# Design review: a nanobody against nuclear receptor 2C2-associated protein-like

The starting design was a 113-residue nanobody directed at a metazoan nuclear receptor 2C2-associated protein-like sequence, possibly one domain of the full protein. All structures were computed, as was every judgment of whether a swap helped, hurt or preserved binding; nothing was measured.

Target: MTDSLLASARVSVSSVLNRNVKEFGKQFLIDGSDETCWNSDEGLPQWVLLRFLHPVLIARLCVRFQGGFAGRECHLEGGDSPQTLRRLADFYPEDVNALQTFDVRAQQPVSVARLVFASSTDFYGRVVVYSLDLLGDCA

Starting nanobody: QVQLQESGGGLVQPGGSLRLSCAASGTFSNLYYAGWYRQAPGKERELVASINRGGRTHYAESVEGRFTISRDNVKNTLYLQMNSLKPEDTAMYYCRDAVSDSWGQGTQVTVSS

A model of the two together, with the target as the first chain:
């Protein structure tokens, strides 16, 4: 089993509901609490960008949504910079509050990854995420 | 803006112990996801241990079983208990808050016989 890659990452998000970072910000993706979450604003796509301190080989991703605000058509991108990202894997979460795990098995190390929620189960294009993890190895 | 201050480094003999502290202050000093990193001369900075606010920890293979990361959420302080120290553990040790991507100035740990 591979280890979490988030300790080596800087995280940013596409949007925060009403720009209220104190209540809905990115810190709640990774804080380990079941009661706090990142809330995006309206619109698509929504995304989470991760910049790693060193290249990583991504094997799996884990995500927990709020039901009614789940990503539907989603993909993981990766590359050497935010400007050179390539699609690595597609994933299609269920609209449930349970932790969901997806095998990615990226073939090449990356320094930057982005999870893209291209569509949402929410009519207005919001996502609500209680936790996010990427599992893999340092390259 | 969070500010991080490490302390507790020093010179110890192999097999010895040290406890590092990292005090967080300033705006957003809650350390939602934080860790210890180290850099030896001529090497890249590497993750040693991390912990989120919910208490989930991770350790580098080279220190697992010997080091313990912990936190005090009232004091916003991060700790690293280092036991069974080896010469290979000699490095500058840095505290980092992943949310703000803030680093401390570092504290030197030297393990030498």
């Amino acid at each position: 089993m591979t280890d979490s890659l988030l300790a080596s990452a800087r995280v940013s998000v596409s949007s925060v509901l009403n720009r209220n970072v104190k209540e809905f910000g990115k810190q709640f993706l990774i804080d380990g609490s079941d009661e706090t979450c990142w809330n995006s604003d309206e619109g698509l796509p929504q995304w989470v960008l991760l910049r790693f301190l060193h290249p990583v080989l991504i094997a799996r991703l884990c995500v927990r949504f709020q039901g009614g605000f789940a990503g539907r058509e989603c993909h993981l991108e990766g590359g050497d910079s935010p400007q050179t990202l390539r699609r690595l894997a597609d994933f299609y979460p269920e609209d449930v509050n349970a932790l969901q795990t997806f095998d990615v098995r990226a073939q090449q190390p990356v320094s930057v990854a982005r999870l893209v929620f291209a569509s949402s189960t929410d009519f207005y294009g919001r996502v609500v995420v209680y936790s996010l993890d990427l599992l893999g190895d340092c390259a | 803006q969070v500010q991080l201050q490490e302390s507790g480094g020093g010179l110890v003999q192999p097999g010895g112990s040290l406890r590092l502290s990292c005090a967080a202050s300033g705006t957003f000093s809650n350390l939602y996801y934080a860790g210890w990193y180290r850099q030896a001369p001529g090497k890249e900075r590497e993750l040693v241990a991390s912990i989120n606010r919910g208490g989930r920890t991770h350790y580098a293979e080279s220190v697992e079983g010997r080091f313990t990361i912990s936190r005090d959420n009232v004091k916003n302080t991060l700790y690293l208990q280092m036991n069974s120290l080896k010469p290979e553990d000699t490095a500058m040790y840095y505290c980092r808050d992943a949310v703000s991507d803030s680093w401390g100035q570092g504290t030197q740990v030297t393990v030498s016989s």

Numbering runs sequentially along each chain and follows no antibody scheme. In CDR1, the binder's Y32 lay against target Q27, F28 and D31, while its Y33 covered a nonpolar patch formed by target L6, A7 and I30. CDR2 gathered around target D31, which touched binder N52 and shared backbone hydrogen bonds with binder R53 and G54. Binder R56 formed a salt bridge with target D133, and binder H58 rested on target D3.

In CDR3, R96 hydrogen-bonded to the target backbone at A7 and A9, V99 met target Q27, and D101 paired with target R10. The framework also took part: Y37 hydrogen-bonded to the backbone of target A7, L47 touched that same alanine, and Y37 and W103 lay against target L53.

## The nonpolar patch and the loop around target D31

Step 1 evaluated Y33I. This binder was predicted to bind more weakly than its parent, meaning the best design so far, here the starting one. The tyrosine had covered target L6, A7 and I30, and the variant could not be placed reliably. Isoleucine is nonpolar too, but it branches next to the backbone, a shape that may have fitted the patch poorly.

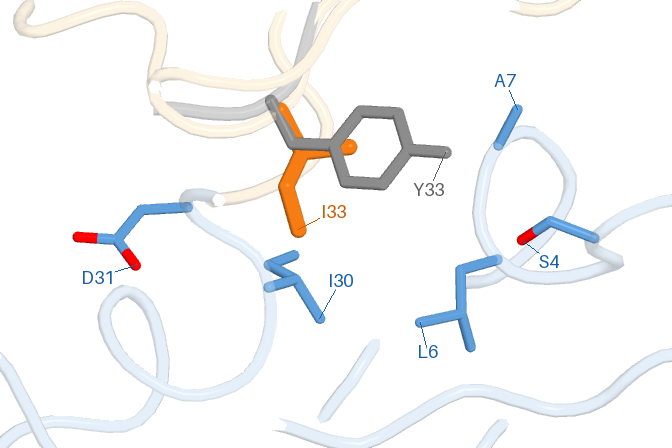
Y33I overlaid on the parent's pose near target L6, A7 and I30, with the old side chain gray, the new one orange and target residues blue. Each close-up shows one of several predicted models, with close polar atoms joined by dashes; the text goes by what most predictions agree on, which may be fewer bonds.

In the G54P variant of step 2, predicted binding was far weaker than in the parent. The glycine had made a backbone hydrogen bond with target D31, and no dependable pose emerged with proline. Proline lacks an amide hydrogen and restricts backbone angles, so it may have disrupted a CDR2 turn that relied on glycine's flexibility.

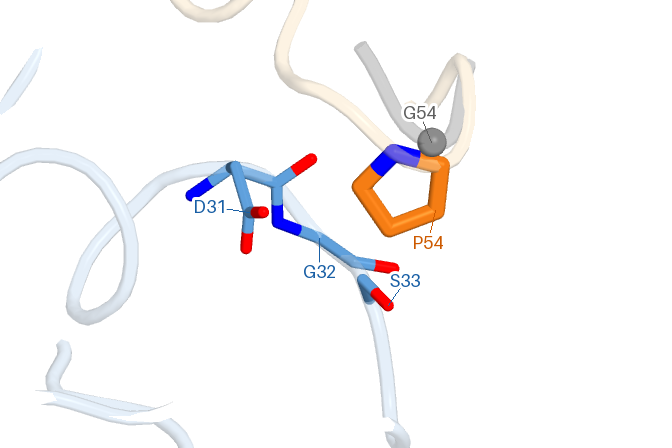
G54P overlaid on the parent's pose, beside target D31, G32 and S33.

Step 3's Y32N variant was dropped, as it was expected to bind far worse. The ring had spanned target Q27, F28 and D31, and without it the binder's position was uncertain. Asparagine is shorter and more polar, and probably could not replace that broad aromatic surface.

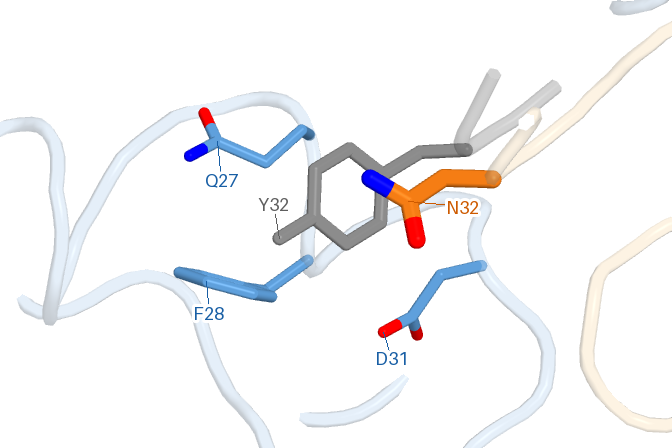
Y32N with target Q27, F28 and D31.

Step 4 tested S50G in CDR2, and the binder was predicted to hold far more weakly than the parent. The serine had only grazed target A7, and the variant had no reliable pose, so the contacts did not explain a loss this large. Glycine may have loosened the strand supporting the loop.

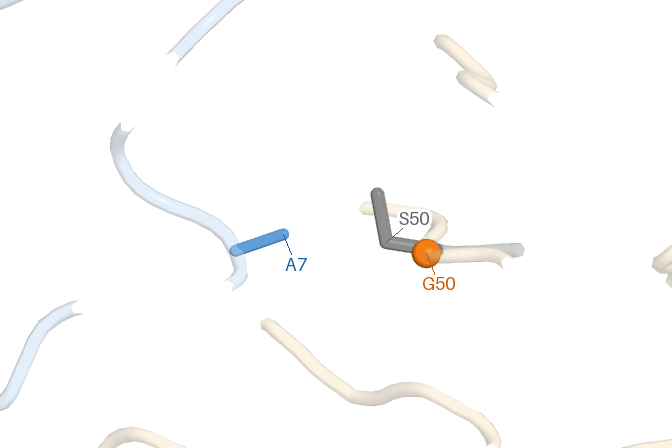
S50G near target A7.

With R96H in step 5, computed binding was weaker than in the parent. This CDR3 arginine had hydrogen-bonded to the target backbone at A7 and A9, whereas the variant could not be positioned with confidence. Histidine likely lacked the reach and the spread of hydrogen-bond donors that suit arginine to exposed backbone carbonyls.

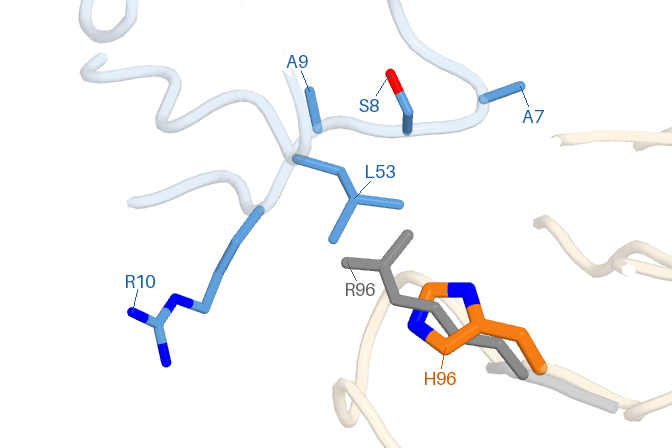
R96H beside target A7, S8, A9, R10 and L53.

The G54L variant of step 6 was set aside, with far worse predicted binding. No trustworthy pose remained in which to look for the backbone bond to target D31. Leucine retains the amide hydrogen that proline lacks, so the two results together suggested a need for glycine's small size or unusual backbone angles.

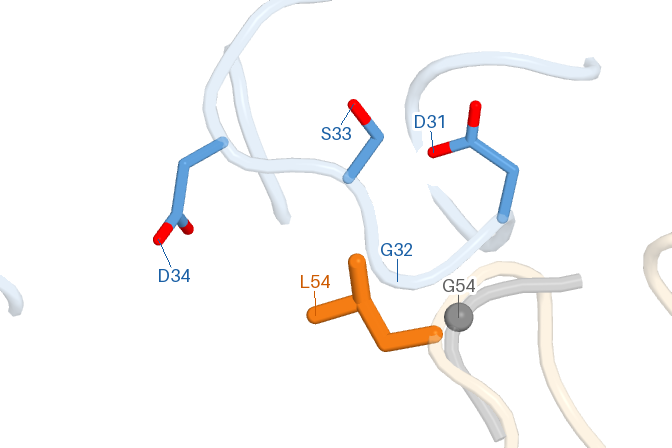
G54L overlaid on the parent's pose, near target D31, G32, S33 and D34.

Step 7 evaluated Y33L. This binder was predicted to bind more strongly and became the parent. Leucine kept the tyrosine's contacts with target L6, A7 and I30, and elsewhere binder R96 gained contact with target L53. Since isoleucine had fared worse here, nonpolar character alone was not enough. Leucine branches one carbon farther from the backbone, as tyrosine does, and may have settled into the patch more snugly than either.

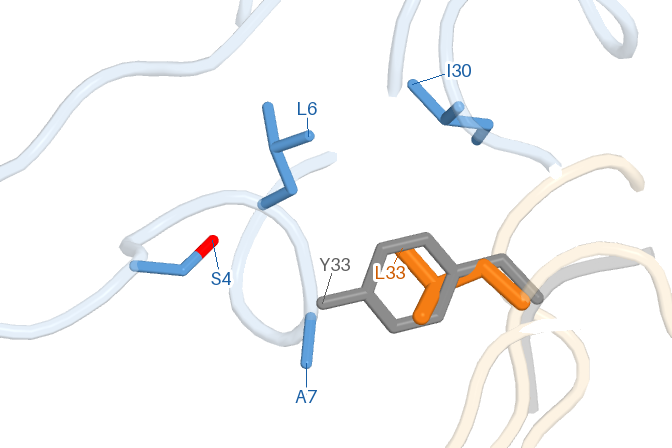
Y33L with target S4, L6, A7 and I30.

## The target helix and the acidic residues nearby

In step 8's V99K variant, modelled binding was far weaker than in the new parent. The CDR3 valine had been lying against Q27 and I30 of the target helix, and the lysine variant found no convincing placement. A positive charge was probably unwelcome against nonpolar I30 and close to the target's own K26.

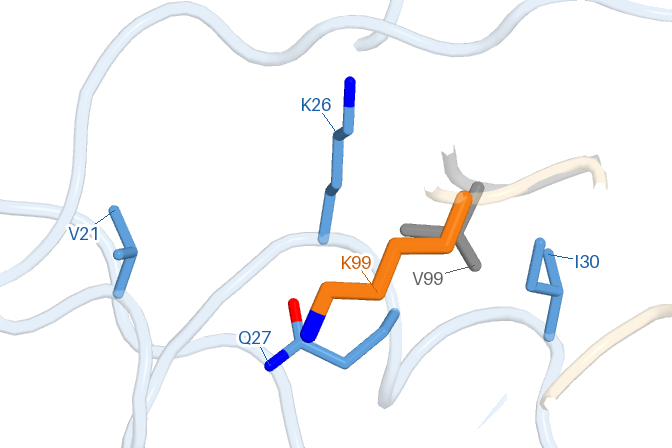
V99K overlaid on the parent's pose, near target V21, K26, Q27 and I30.

Step 9's N30I+H58Y+V99I variant was discarded, being predicted to bind far worse. Binder position 30, in CDR1, had no lasting target contact before or after. Binder H58 had touched target D3 and S4 and hydrogen-bonded to D3, whereas tyrosine merely rested on D3. Binder I99 kept valine's contacts with target Q27 and I30, and framework E44 gained a hydrogen bond to target H54. The lost contacts at position 58 offered one plausible cause, but no swap was isolated.

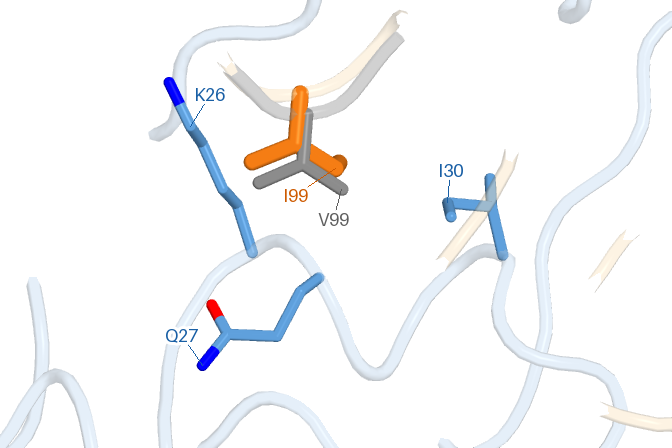
The V99I swap with target K26, Q27 and I30.

Step 10 tried L33H, giving a binder expected to bind far more weakly than the parent. Leucine had covered target L6, A7 and I30, and the histidine variant's pose was unresolved. Burying a polar ring among those side chains would probably leave its nitrogens without partners, while the original tyrosine had at least offered a largely nonpolar face.

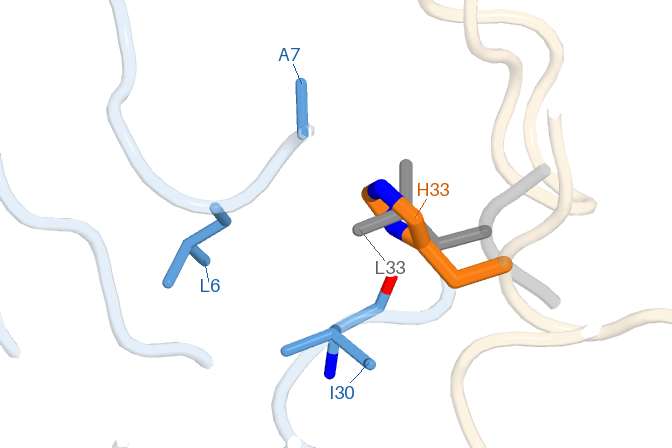
L33H against target L6, A7 and I30.

With N52D in step 11, predicted binding was far weaker than in the parent. The CDR2 asparagine had sat against target D31, and the variant could not be placed securely. Aspartate has almost the same shape, which pointed to repulsion between neighbouring negative charges as the likely cause.

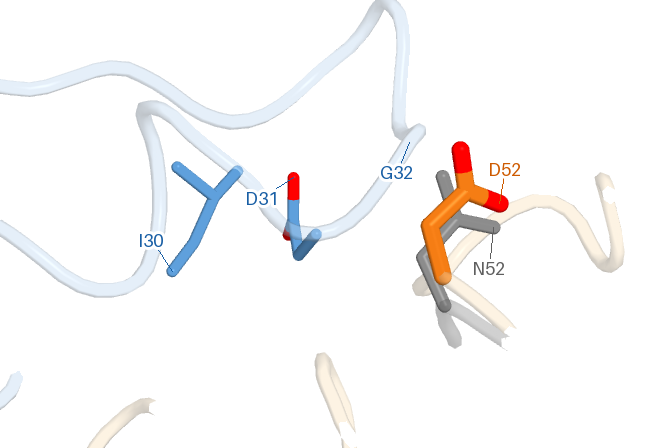
N52D overlaid on the parent's pose, beside target I30, D31 and G32.

## The target's N-terminal loop and the interface rim

The H58Q variant of step 12 was a keeper: it was predicted to bind better, and the swap joined Y33L in the parent. Glutamine stayed against target D3 and S4 but exchanged histidine's hydrogen bond to D3 for one to the backbone of S4. Its flexible amide may have met this loop at a better angle than a rigid ring could.

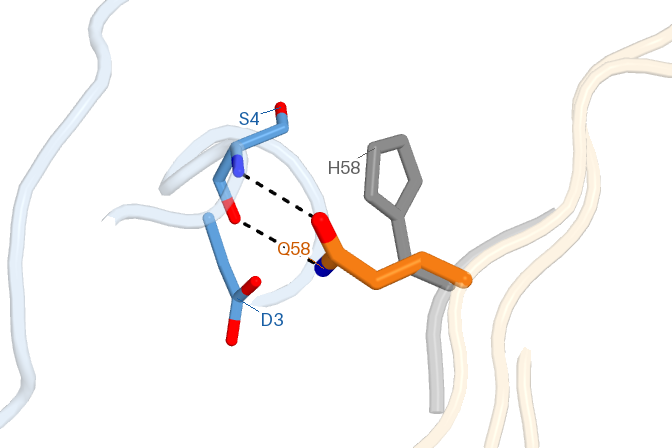
H58Q with target D3 and S4.

Step 13 evaluated R53K. This binder was predicted to bind about as strongly as the parent, which stayed unchanged. Lysine preserved arginine's hydrogen bond with target D31. That bond joined the two backbones, so exchanging one long basic side chain for another plausibly mattered little.

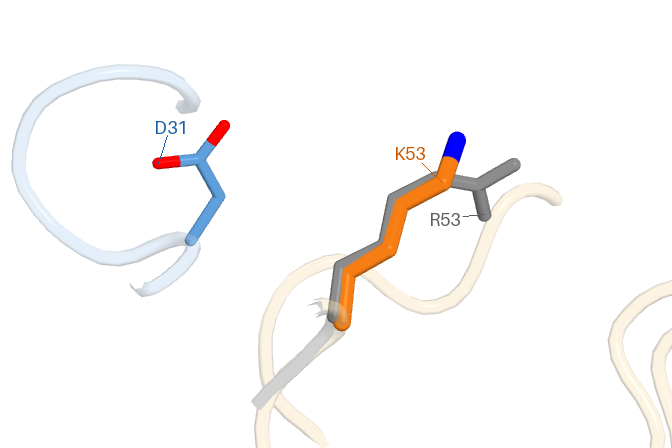
R53K beside target D31.

In step 14's F28L variant, computed binding was about as strong as in the parent, and the swap was not kept. The binder's F28, in CDR1, had been touching target K22, while the smaller leucine made no persistent contact. The ring's contact with that lysine apparently contributed little.

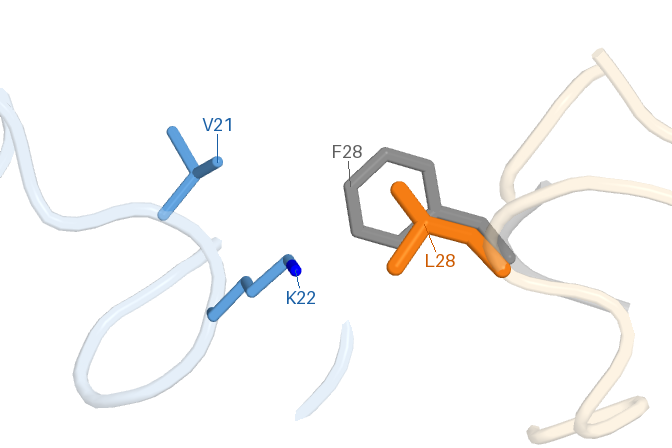
The binder's F28L swap near target V21 and K22.

Step 15's R53I variant brought no clear gain or loss in predicted binding, so the parent stood. Isoleucine only brushed target D31, and the backbone hydrogen bonds to it from binder positions 53 and 54 both disappeared. Those bonds therefore seemed dispensable, supporting the inference that G54 mattered chiefly for loop shape or lack of space.

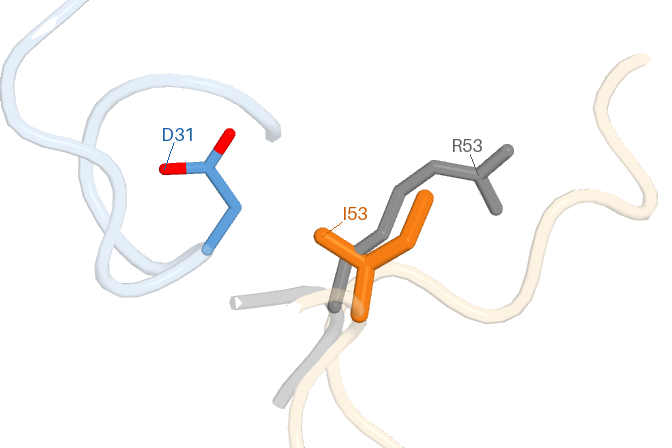
R53I beside target D31.

## CDR2 and CDR3 around the nonpolar patch

Step 16 tested N52R+R53K+V99I. This binder was predicted to bind more strongly, and all three swaps entered the parent. Where asparagine had simply touched target D31, binder R52 hydrogen-bonded to target S4 and the backbone of I30, and formed a salt bridge with target D133. Binder K53 lost its backbone bond and only skimmed D31, while binder I99 kept the contacts with target Q27 and I30.

A long, positive side chain suited these acidic surroundings, consistent with the loss seen for aspartate at position 52. R53K alone had been neutral, and the new contacts made N52R the likeliest contributor. However, neither N52R nor V99I was tested alone, so the gain belonged to the combination.

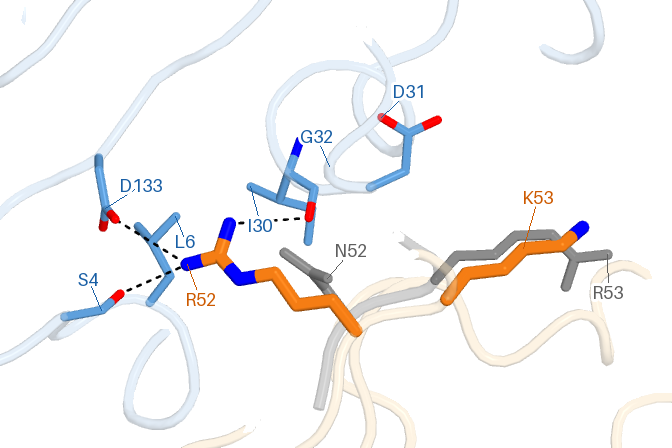
N52R+R53K with target S4, L6, I30, D31, G32 and D133.

In the A98V variant of step 17, predicted binding was stronger than in the parent, and the swap was retained. The CDR3 alanine had scarcely reached target A9, whereas valine rested against target A7. Neighbouring binder I99 also gained contact with target K26. The added methyl groups may have filled spare room beside the patch and helped seat the loop against the helix.

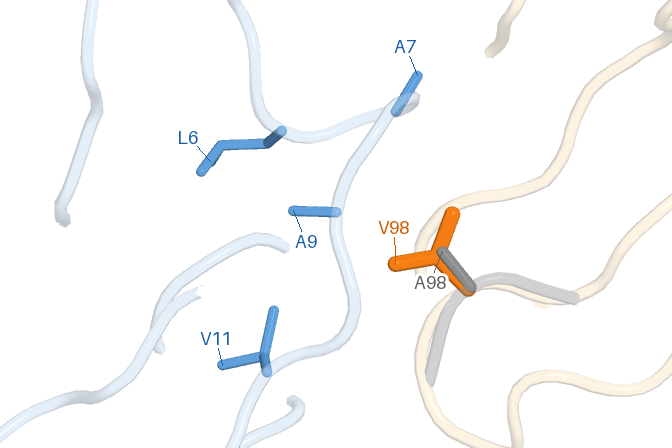
A98V with target L6, A7, A9 and V11.

## The interface as a whole

The best design overall carried Y33L+N52R+R53K+H58Q+A98V+V99I. It was predicted to bind far better than the starting nanobody, and its interface was modelled with confidence.

Final nanobody: QVQLQESGGGLVQPGGSLRLSCAASGTFSNLYLAGWYRQAPGKERELVASIRKGGRTQYAESVEGRFTISRDNVKNTLYLQMNSLKPEDTAMYYCRDVISDSWGQGTQVTVSS

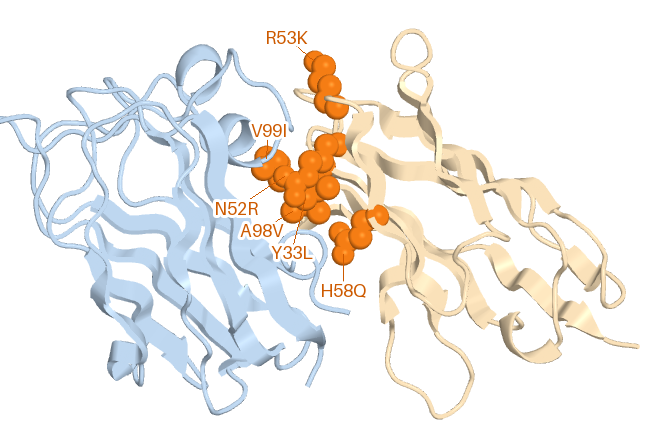
The final complex, with the target pale blue, the binder pale orange and the side chains that differ from the start as orange spheres.

The predictions favored well-fitted nonpolar side chains over the target's L6, A7 and I30 patch and the adjoining helix: leucine at binder position 33, valine at 98, and valine or isoleucine at 99, with aromatic Y32 alongside. Around this core they favored long hydrogen-bond donors, namely R96 and Q58 for the target backbone and, on less direct evidence, R52 facing target D133. Binder Y37, L47 and W103 and the salt bridges from R56 and D101 remained in the interface, although their importance was untested.

Binder positions 28 and 53 tolerated the swaps tried, whereas S50 and G54 appeared best left alone. The predictions argued against isoleucine or histidine at 33, an acid at 52, a positive charge at 99, and shorter polar replacements for Y32 or R96.